Study Guide: How a Nanobody Holds a DUF5615 Domain

The target is a DUF5615 domain-containing protein from Bacteroidota, and the binder is a nanobody, a single-domain antibody.

Target sequence: MKILLDENLPKQLKIDFGTDYYVKTVRDMDWLGKKNGELLGLIVFNGFDYFITIDKNLRHQQNLDRIELKIFLLLAVNNRRESLQVLVDKIKNKIKEGNLQKINEIS
Starting binder sequence: QVQLVESGGGLVQAGGSLRLSCAASGITVRNYVMAWYRQDPGKQRALVARIARGDYTRYDDSVKGRFTISRDNAKNTVHLQMNSLKPEDTAVYYCNALDAVTLRYYWGQGTQVTVSS

Modelled complex:
């Protein structure tokens, strides 16, 4: 399974996912500055299954309905690793359970 | 003009196999996200299998381990090998291409797969 972390997330979250997932960041892919439909197109074209972000405005992207991508929207007080790492286990459990929506809020 | 033409559908007994083919023209399959969808009567089209850049594949859980998507860039074709077929696999199967720049879909006309018990 391929996971893309949005640019504002701490890259150390890659460790928290463990070795069962292929995890890259927007920075790892050299996709900084890609916005809106361009980023979504790159995500899908490169075979990512999941996109993890704190950007609540992503819900309003019209192009989401056109693509096969599942999104995890993290609802935390800040983007520090210690605040977000507890959410990683919830994401892994949601993936194992299945029945994901297009956008899955994790808090 | 983009054209996707499916072939290889038909009637098969449960436990049997079929290989679907999709011939593409007007696009290069290497540069598109290629997929197979299926549509049960009265339902929306559902993703069966997808192949992305670098031959990364993704399958619906109901077909995982039984179906294999592949592409032949030299022949500009995409295939779906369907093994261990079940009656619930009965559907119209559609070849699909996604333009990753415009996020627009192109569809074939579909091919019927019928799996008898």
């Amino acid at each position: 399974m391929k996971i893309l972390l949005d640019e504002n997330l701490p890259k150390q979250l890659k460790i928290d996912f463990g070795t069962d997932y292929y995890v890259k960041t927007v920075r790892d892919m050299d996709w900084l500055g890609k916005k809106n439909g361009e980023l979504l197109g790159l995500i899908v074209f490169n075979g990512f299954d999941y996109f993890i972000t704190i950007d609540k405005n992503l819900r309003h992207q019209q192009n989401l309905d056109r693509i096969e991508l599942k999104i995890f929207l993290l609802l935390a007080v800040n983007n520090r690793r210690e605040s977000l790492q507890v959410l990683v286990d919830k994401i892994k459990n949601k993936i194992k359970e299945g029945n994901l929506q297009k956008i899955n809020e994790i808090s | 003009q983009v054209q996707l033409v499916e072939s290889g559908g038909g009637l098969v007994q449960a436990g049997g196999s079929l290989r679907l083919s999709c011939a593409a023209s007007g696009i290069t399959v290497r540069n598109y996200v290629m997929a197979w969808y299926r549509q049960d009567p009265g339902k929306q089209r559902a993703l069966v299998a997808r192949i992305a850049r670098g031959d990364y594949t993704r399958y619906d859980d109901s077909v995982k381990g039984r179906f294999t998507i592949s592409r032949d860039n030299a022949k500009n074709t995409v295939h779906l090998q369907m093994n261990s077929l079940k009656p619930e696999d009965t559907a119209v199967y559609y070849c699909n291409a996604l333009d990753a720049v415009t996020l627009r879909y192109y569809w074939g006309q579909g091919t019927q797969v019928t799996v008898s018990s």

No laboratory measurement stands behind what follows: the structures and the binding effects are all computational predictions. Residues are numbered sequentially along each chain as shown, so antibody numbering schemes do not apply.

The site on the target combines a helix carrying Gly41, Phe45 and Asn46, a loop with Asp49, a strand with Lys2, and a stretch running from Asn63 through Arg66 and Ile67 to Glu68. In the starting model, the binder's Val33 (CDR1) rests on Phe45. In CDR2, Arg50 and Arg58 form salt bridges with Asp49, Arg53 meets Phe45 and Asn46, and Tyr56 covers Lys2. In CDR3, Ala100 sits against Gly41 and Phe45, Leu103 against Asn63 and Ile67, and Tyr105 against Arg66. Framework Leu47 touches Glu68.

Each round makes its changes to the best design so far and is judged against it.

1. Problem: Tyrosine 56 to histidine falls in CDR2, and alanine 100 to glutamine in CDR3. Assess whether the double variant is likely to gain or lose affinity for the target. Solution: Likely to lose affinity, and by a large margin in the predictions. Tyr56 had covered the target's Lys2, while the small Ala100 sat against Gly41 and Phe45. The model finds no dependable placement for either new side chain. One plausible reason is that glutamine is too bulky and polar for the spot alanine filled, but the changes came together, so neither can be blamed alone. The starting design stays.

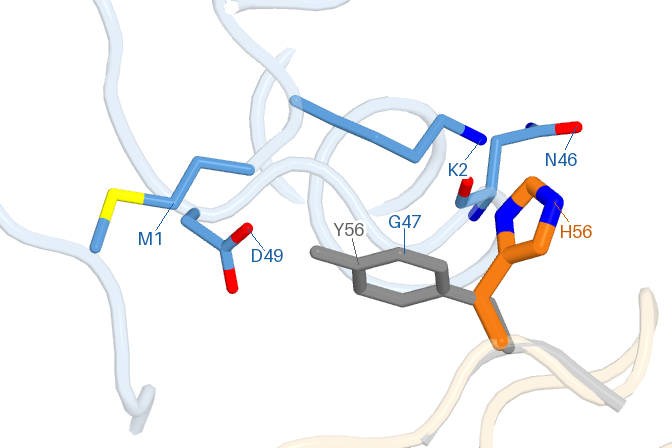
Tyrosine 56 to histidine, laid onto the earlier design's pose, with the old side chain gray, the new one orange and target residues, including Lys2 and Asp49, blue. Each close-up shows one of several predicted models, with close polar atoms joined by dashes; only those that persist from model to model count as bonds in the text.

2. Problem: Suppose tyrosine 32 to serine, in CDR1, and arginine 50 to lysine, in CDR2, were introduced into the binder together. What would happen to its binding? Solution: It would probably weaken, a plain loss by prediction. Tyr32 made only slight contact with the target's Phe45. Arg50 did more, pairing with Asp49 and reaching the backbone of Glu68 with its side chain. Lysine keeps the positive charge, but the variant's pose is too uncertain to show whether it keeps either bond. Perhaps lysine, with fewer hydrogen-bonding groups, cannot serve both partners, though the loss of Tyr32 may also contribute. Neither change is kept.

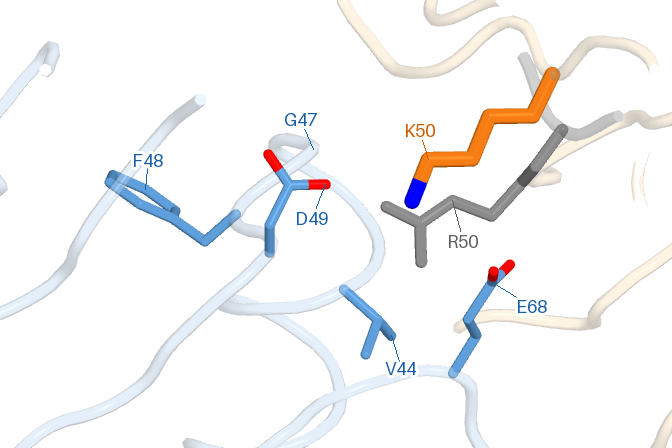
Arginine 50 to lysine, with target residues including Asp49 and Glu68.

3. Problem: Arginine 30 to asparagine is in CDR1, and tyrosine 56 to alanine is in CDR2. Would this pair tighten or loosen the grip on the target? Solution: Loosen it, according to the prediction, and plainly so. Arg30 had only a light brush with the target's Phe45, whereas Tyr56 lay over Lys2. No reliable new contacts can be read at either position. Alanine lacks the broad aromatic ring that covered Lys2, which may be part of the reason, but the pair does not separate the two effects. The best design so far is unchanged.

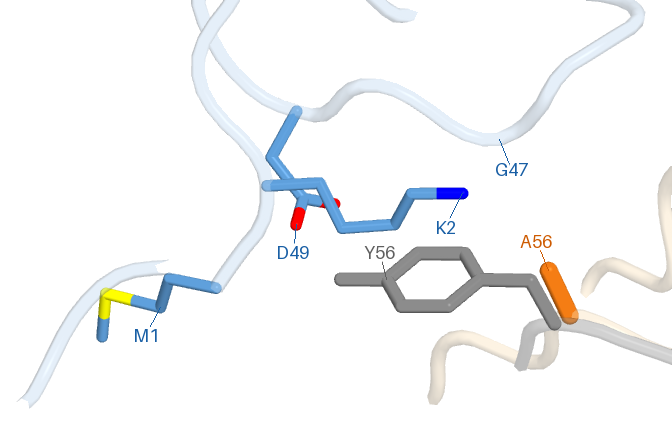
Tyrosine 56 to alanine, with target residues including Lys2 and Asp49.

4. Problem: Arginine 53, in CDR2, meets the target's helix, and leucine 103, in CDR3, lies further along the site. What's the binding outcome of arginine 53 to tyrosine with leucine 103 to serine? Solution: A reduction, and a large one as modelled. Arg53 shared a backbone-to-backbone hydrogen bond with Phe45, lay against Phe45 and Asn46, and also hydrogen-bonded to Asn46. Leu103 rested on Asn63 and Ile67. The variant's placement is unsettled, so the fate of these contacts is unclear. Serine is small and polar, a likely poor stand-in for leucine's greasy surface, though the tyrosine could share the blame. Both changes are dropped.

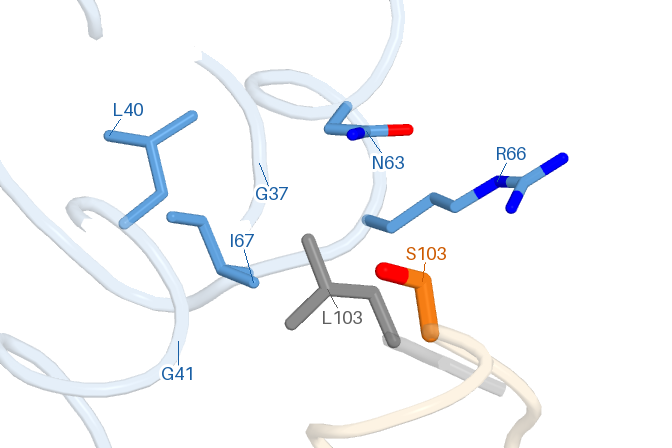
Leucine 103 to serine, laid onto the earlier design's pose, with target residues including Leu40, Asn63 and Ile67.

5. Problem: The same two positions change again, this time as arginine 53 to glutamine in CDR2 and leucine 103 to phenylalanine in CDR3. If both were made, would binding to the target suffer? Solution: No, binding would actually improve, with a large predicted gain. Gln53 keeps the backbone-to-backbone bond and its contact with Phe45 but gives up Asn46. Phe103 still meets Asn63 and Ile67, and now also reaches Gly37, Leu40 and Gly41, while its backbone hydrogen-bonds to Arg66. The larger, nonpolar aromatic ring probably covers more of this surface. That makes Phe103 the likelier source of the gain, without proving it. Both changes are carried forward.

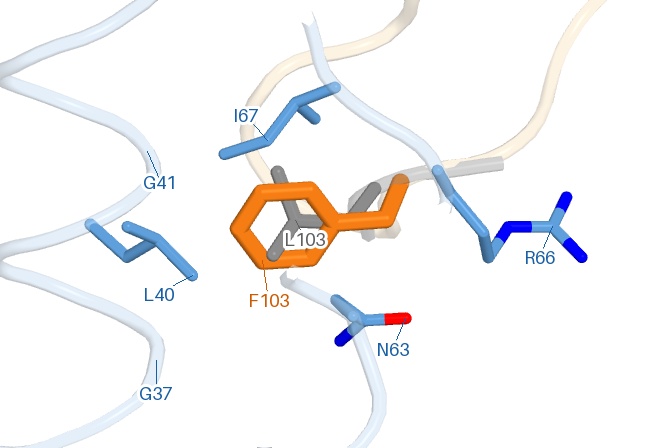
Leucine 103 to phenylalanine, with target residues including Gly37, Leu40, Gly41 and Asn63.

6. Problem: Could asparagine 31 to methionine, in CDR1, together with tyrosine 105 to aspartate, in CDR3, give the binder a tighter hold on the target? Solution: No, a looser hold is predicted, and the loss is plain. Residue 31 has a marginal contact with Phe45 both before and after. Tyr105 had lain against the target's Arg66, its side chain hydrogen-bonding to that residue's backbone; Asp105 keeps only slight contact. Opposite charges might have been expected to help here, yet no salt bridge appears in the model. The smaller side chain's lost contact is a reasonable explanation. The design from round 5 remains the best.

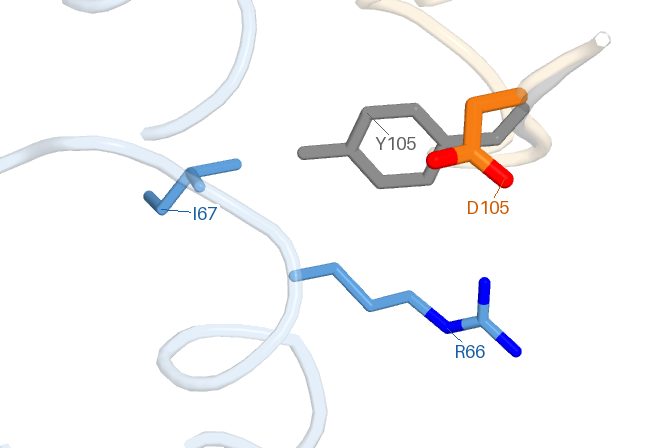
Tyrosine 105 to aspartate, with target residues Arg66 and Ile67.

7. Problem: Two CDR3 residues change together: phenylalanine 103 to glutamine and tyrosine 105 to aspartate. Assess whether the variant is likely to gain or lose affinity for the target. Solution: Likely to lose affinity, with a large predicted drop. Phe103 had covered Gly37, Leu40, Gly41, Asn63 and Ile67, and Tyr105 had rested on Arg66. Neither replacement settles into a trustworthy pose. Glutamine is polar and has no ring, so it is probably a poor match for the surface phenylalanine covered. Aspartate 105 also featured in the weaker variant of round 6, so it may add to the damage. Neither change is adopted.

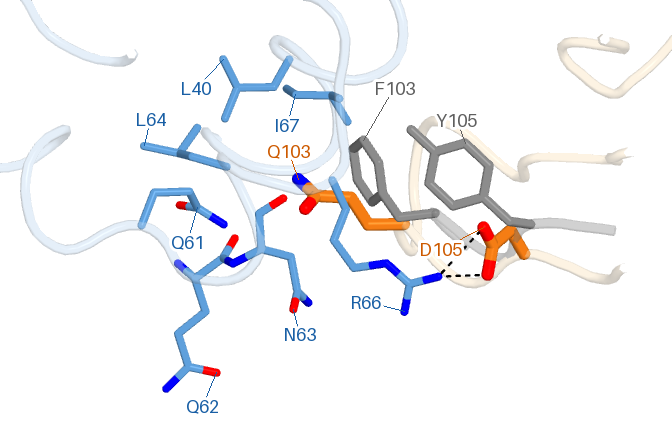
Phenylalanine 103 to glutamine and tyrosine 105 to aspartate, with target residues including Leu40, Asn63 and Arg66.

8. Problem: Suppose arginine 50 to asparagine, in CDR2, and phenylalanine 103 to proline, in CDR3, were introduced into the binder. What would happen to its binding? Solution: It would probably weaken a great deal, by prediction. Arg50 had paired with Asp49 and hydrogen-bonded to the backbone of Glu68, and Phe103 had its wide contact with the helix and Asn63. The variant offers no firm pose to compare. Asparagine is uncharged and cannot form the salt bridge, while proline lacks the aromatic ring; either loss could matter, and the round cannot rank them. The best design so far keeps Arg50 and Phe103.

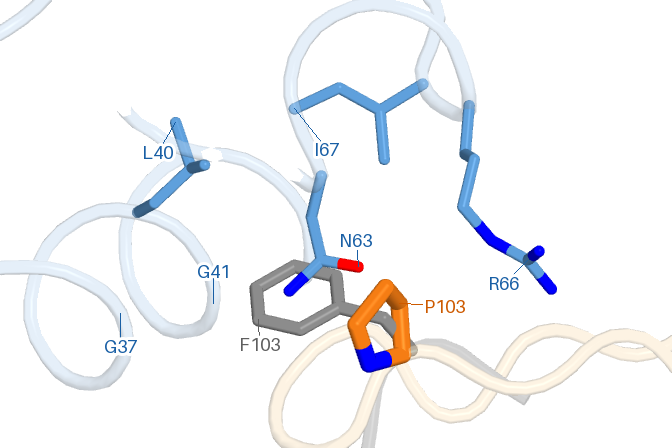
Phenylalanine 103 to proline, laid onto the earlier design's pose, with target residues including Gly37, Leu40 and Asn63.

9. Problem: Asparagine 31 to aspartate is in CDR1, near the target's Phe45, and alanine 100 to isoleucine is in CDR3. Would the two changes tighten or loosen the grip on the target? Solution: Loosen it, and severely, the predictions say. Asn31 only grazed Phe45, but Ala100 sat directly against Gly41 and Phe45. The model gives no clear position for either new residue. Isoleucine is nonpolar like alanine but much larger, so crowding is a fair suspicion; the negative charge added at 31 cannot be ruled out. Both positions revert.

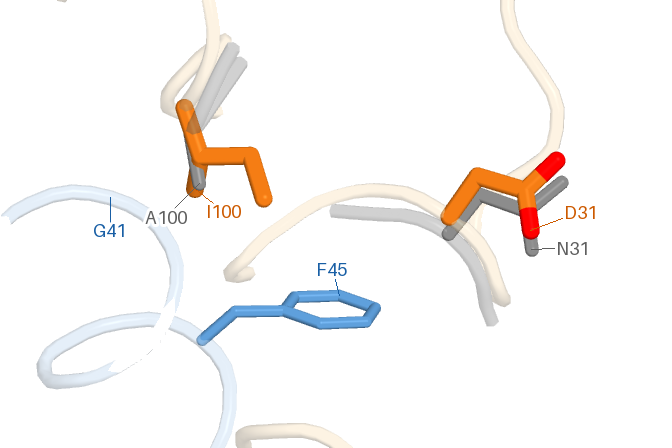
Alanine 100 to isoleucine and asparagine 31 to aspartate, with target residues Gly41 and Phe45.

10. Problem: What's the binding outcome of leucine 98 to valine with tyrosine 105 to methionine, both in CDR3? Solution: A reduction, plain in size and predicted like the rest. Leu98 had touched Val44 and Ile67 lightly; Val98 only skims Arg66. Met105 still lies against Arg66 but loses tyrosine's side-chain bond to its backbone. Elsewhere, the binder's Tyr37 gains a hydrogen bond to Glu68 as Arg50 gives up its own to that residue's backbone. The lost bonds may outweigh the gained one, but the contacts do not settle the matter. Neither change is kept.

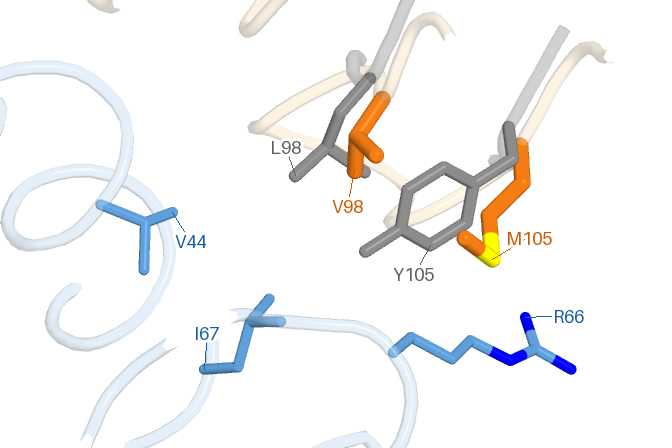
Tyrosine 105 to methionine and leucine 98 to valine, with target residues Val44, Arg66 and Ile67.

11. Problem: Arginine 30 to tyrosine is in CDR1, and phenylalanine 103 to glutamine is in CDR3. If both were made, would binding to the target suffer? Solution: Yes, binding would suffer, and heavily, in the computed ranking. Arg30 had little contact to lose, only a touch on Phe45, whereas Phe103 covered the helix around Leu40 as well as Asn63 and Ile67. The new pose is not dependable. As in round 7, a polar glutamine in place of the aromatic ring is the likelier cause, though the new tyrosine 30 came with it. The best design so far stands.

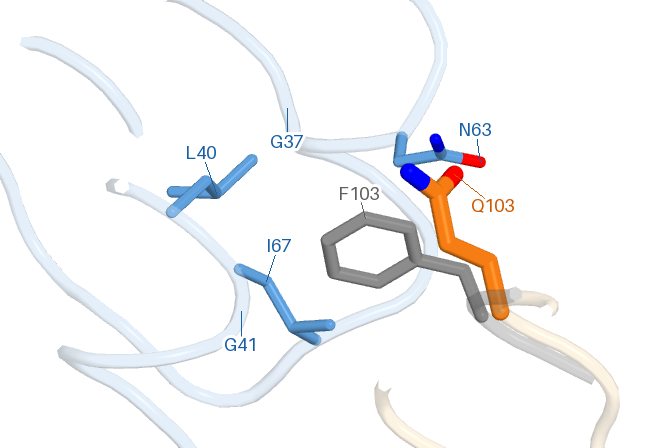
Phenylalanine 103 to glutamine, laid onto the earlier design's pose, with target residues including Leu40, Asn63 and Ile67.

12. Problem: Could phenylalanine 103 to glycine and its CDR3 neighbor arginine 104 to lysine give the binder a tighter hold on the target? Solution: No, a much looser hold is expected. Phe103 was in broad contact with Gly37, Leu40, Gly41, Asn63 and Ile67; Arg104 barely met the target's Arg66. Neither substitute has a clear placement. Glycine has no side chain to cover that surface, which probably matters more than swapping one positive residue for another, although the pair leaves this unproven. Both changes are set aside.

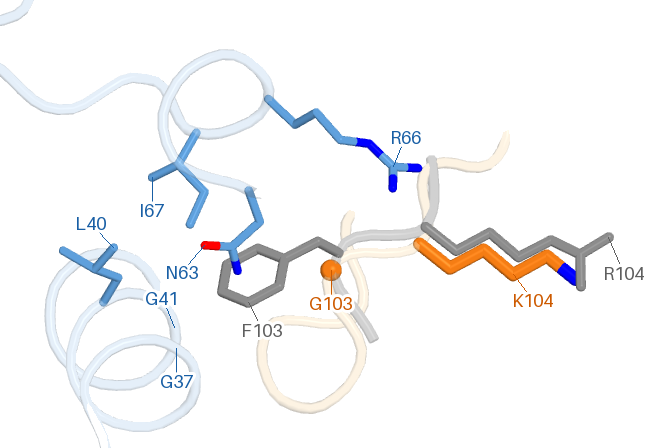
Phenylalanine 103 to glycine and arginine 104 to lysine, with target residues including Leu40, Asn63 and Arg66.

13. Problem: Valine 29 to isoleucine is in CDR1, at a position without steady target contact, and tyrosine 105 to threonine is in CDR3. Assess whether the variant is likely to gain or lose affinity for the target. Solution: Likely to gain affinity, a plain predicted improvement. Ile29 still makes no steady contact, and Thr105 merely touches Arg66, losing tyrosine's packing and hydrogen bond. Elsewhere, Tyr37 now contacts and hydrogen-bonds to Glu68, and Arg50 meets Gly47 while losing its bond to the backbone of Glu68. Much the same exchange at Glu68 accompanied the weaker variant of round 10, so the contacts do not really explain this gain. Both changes are carried forward.

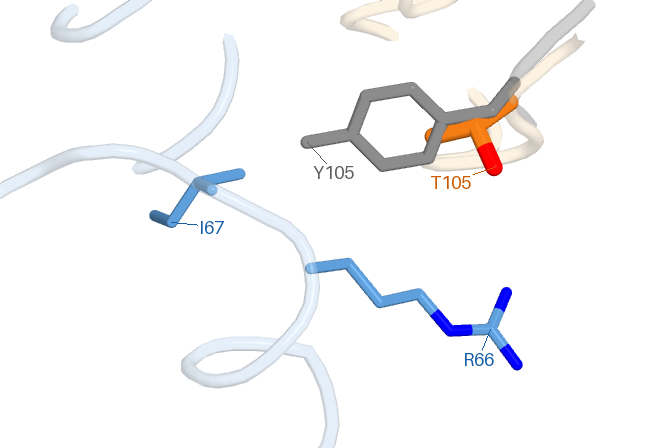
Tyrosine 105 to threonine, with target residues Arg66 and Ile67.

14. Problem: Suppose arginine 58 to valine, in CDR2, and phenylalanine 103 to glycine, in CDR3, were introduced into the binder. What would happen to its binding? Solution: It would probably weaken, with a large predicted loss. Arg58 had formed a salt bridge with Asp49 and a hydrogen bond to Tyr50, while Phe103 covered the helix and Asn63. The variant has no settled pose. Valine cannot replace arginine's charge, and glycine cannot replace the ring; both are likely costs that this round leaves entangled. The best design so far is still that of round 13.

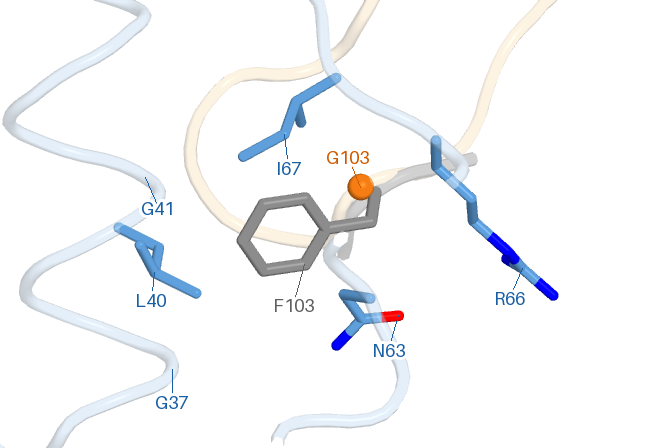
Phenylalanine 103 to glycine, laid onto the earlier design's pose, with target residues including Leu40, Asn63 and Arg66.

15. Problem: Valine 33 to isoleucine, in CDR1, and alanine 100 to proline, in CDR3, both face the target's Phe45. Would they tighten or loosen the grip on the target? Solution: Loosen it, by a large predicted margin. Yet the contacts look healthy: Ile33 keeps Phe45 and adds Val44, and Pro100 still sits against Gly41 and Phe45. Arg50 recovers its bond to the backbone of Glu68 but leaves Gly47, Leu98 meets Ile67, and Arg58 loses its bond to Tyr50. That one lost bond hardly accounts for so large a drop, so the cause stays open. Val33 and Ala100 remain.

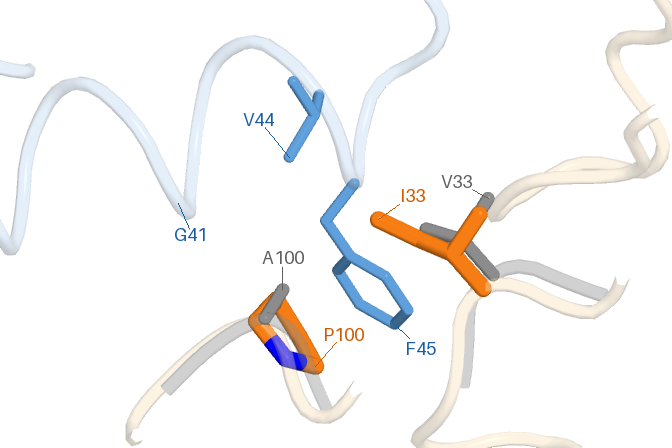
Alanine 100 to proline and valine 33 to isoleucine, with target residues Gly41, Val44 and Phe45.

16. Problem: What's the binding outcome of arginine 58 to glutamine, in CDR2, with phenylalanine 103 to arginine, in CDR3? Solution: A reduction, again large in the predictions. Arg58 had paired with Asp49 and bonded to Tyr50, and Phe103 had covered Leu40 and its neighbors. No new contacts can be read with confidence. Glutamine lacks the charge for a salt bridge, and Arg103 brings a positive charge near the target's own Arg66, where repulsion is plausible. Which change costs more is unknown. Neither is carried forward.

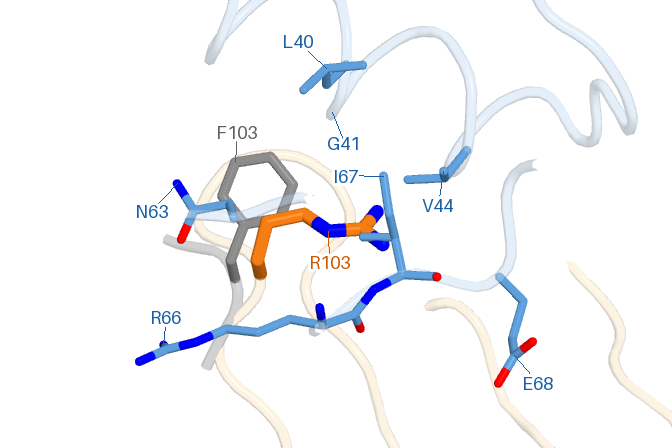
Phenylalanine 103 to arginine, laid onto the earlier design's pose, with target residues including Leu40, Asn63 and Arg66.

17. Problem: Glutamine 53 to histidine is in CDR2, beside the target's Phe45, and threonine 105 to isoleucine is in CDR3, near Arg66. If both were made, would binding to the target suffer? Solution: No, binding would actually improve, a plain gain by prediction. His53 keeps the backbone-to-backbone bond and the contact with Phe45. Ile105 now lies firmly against Arg66, where Thr105 only touched it. Isoleucine's larger nonpolar side chain may help, and histidine's aromatic ring may suit Phe45, but the round does not divide the credit. Both changes are kept.

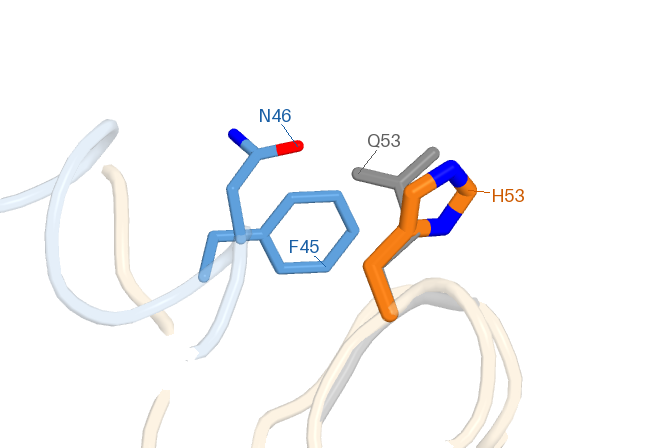
Glutamine 53 to histidine, with target residues Phe45 and Asn46.

The design from round 17 is the best overall, with a large predicted gain over the start. It carries isoleucine 29, histidine 53, phenylalanine 103 and isoleucine 105.

Final binder sequence: QVQLVESGGGLVQAGGSLRLSCAASGITIRNYVMAWYRQDPGKQRALVARIAHGDYTRYDDSVKGRFTISRDNAKNTVHLQMNSLKPEDTAVYYCNALDAVTFRIYWGQGTQVTVSS

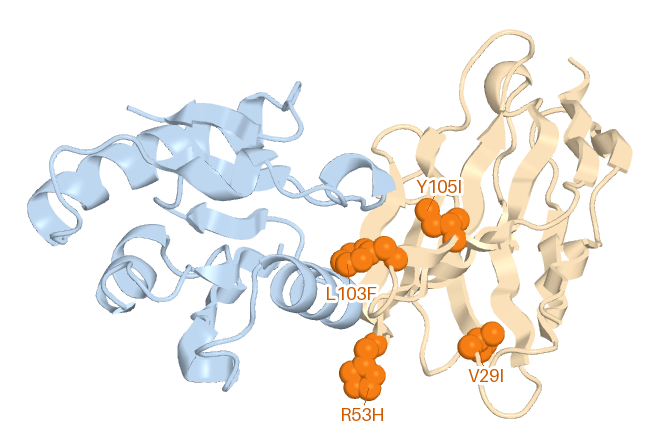
The whole final complex, with the target pale blue, the binder pale orange and the side chains that differ from the start as orange spheres.

What this target wants from a binder

The predictions favor a large aromatic residue at 103, where phenylalanine covers Gly37, Leu40, Gly41, Asn63 and Ile67. Glutamine, proline, glycine and arginine there all appeared in much weaker variants, always with a partner change. At 100 they favor small alanine; glutamine, isoleucine and proline each accompanied large losses, proline despite keeping its contacts.

Facing Asp49, arginine looks best at both 50 and 58. Uncharged replacements are worth avoiding, and even lysine at 50 came with a loss. Tyrosine 56 over Lys2 also seems worth keeping. Beside Phe45, position 53 accepts glutamine or histidine while holding its backbone bond, and valine 33 adds a nonpolar contact. Tyr37 and Leu47, never changed here, meet Glu68.

Position 105 is the least clear. Isoleucine against Arg66 is in the best design, and threonine was in an improved one, while aspartate and methionine came with losses. Contact alone does not explain that order. Since every round paired its changes, each of these lessons remains a predicted tendency, best tested one change at a time.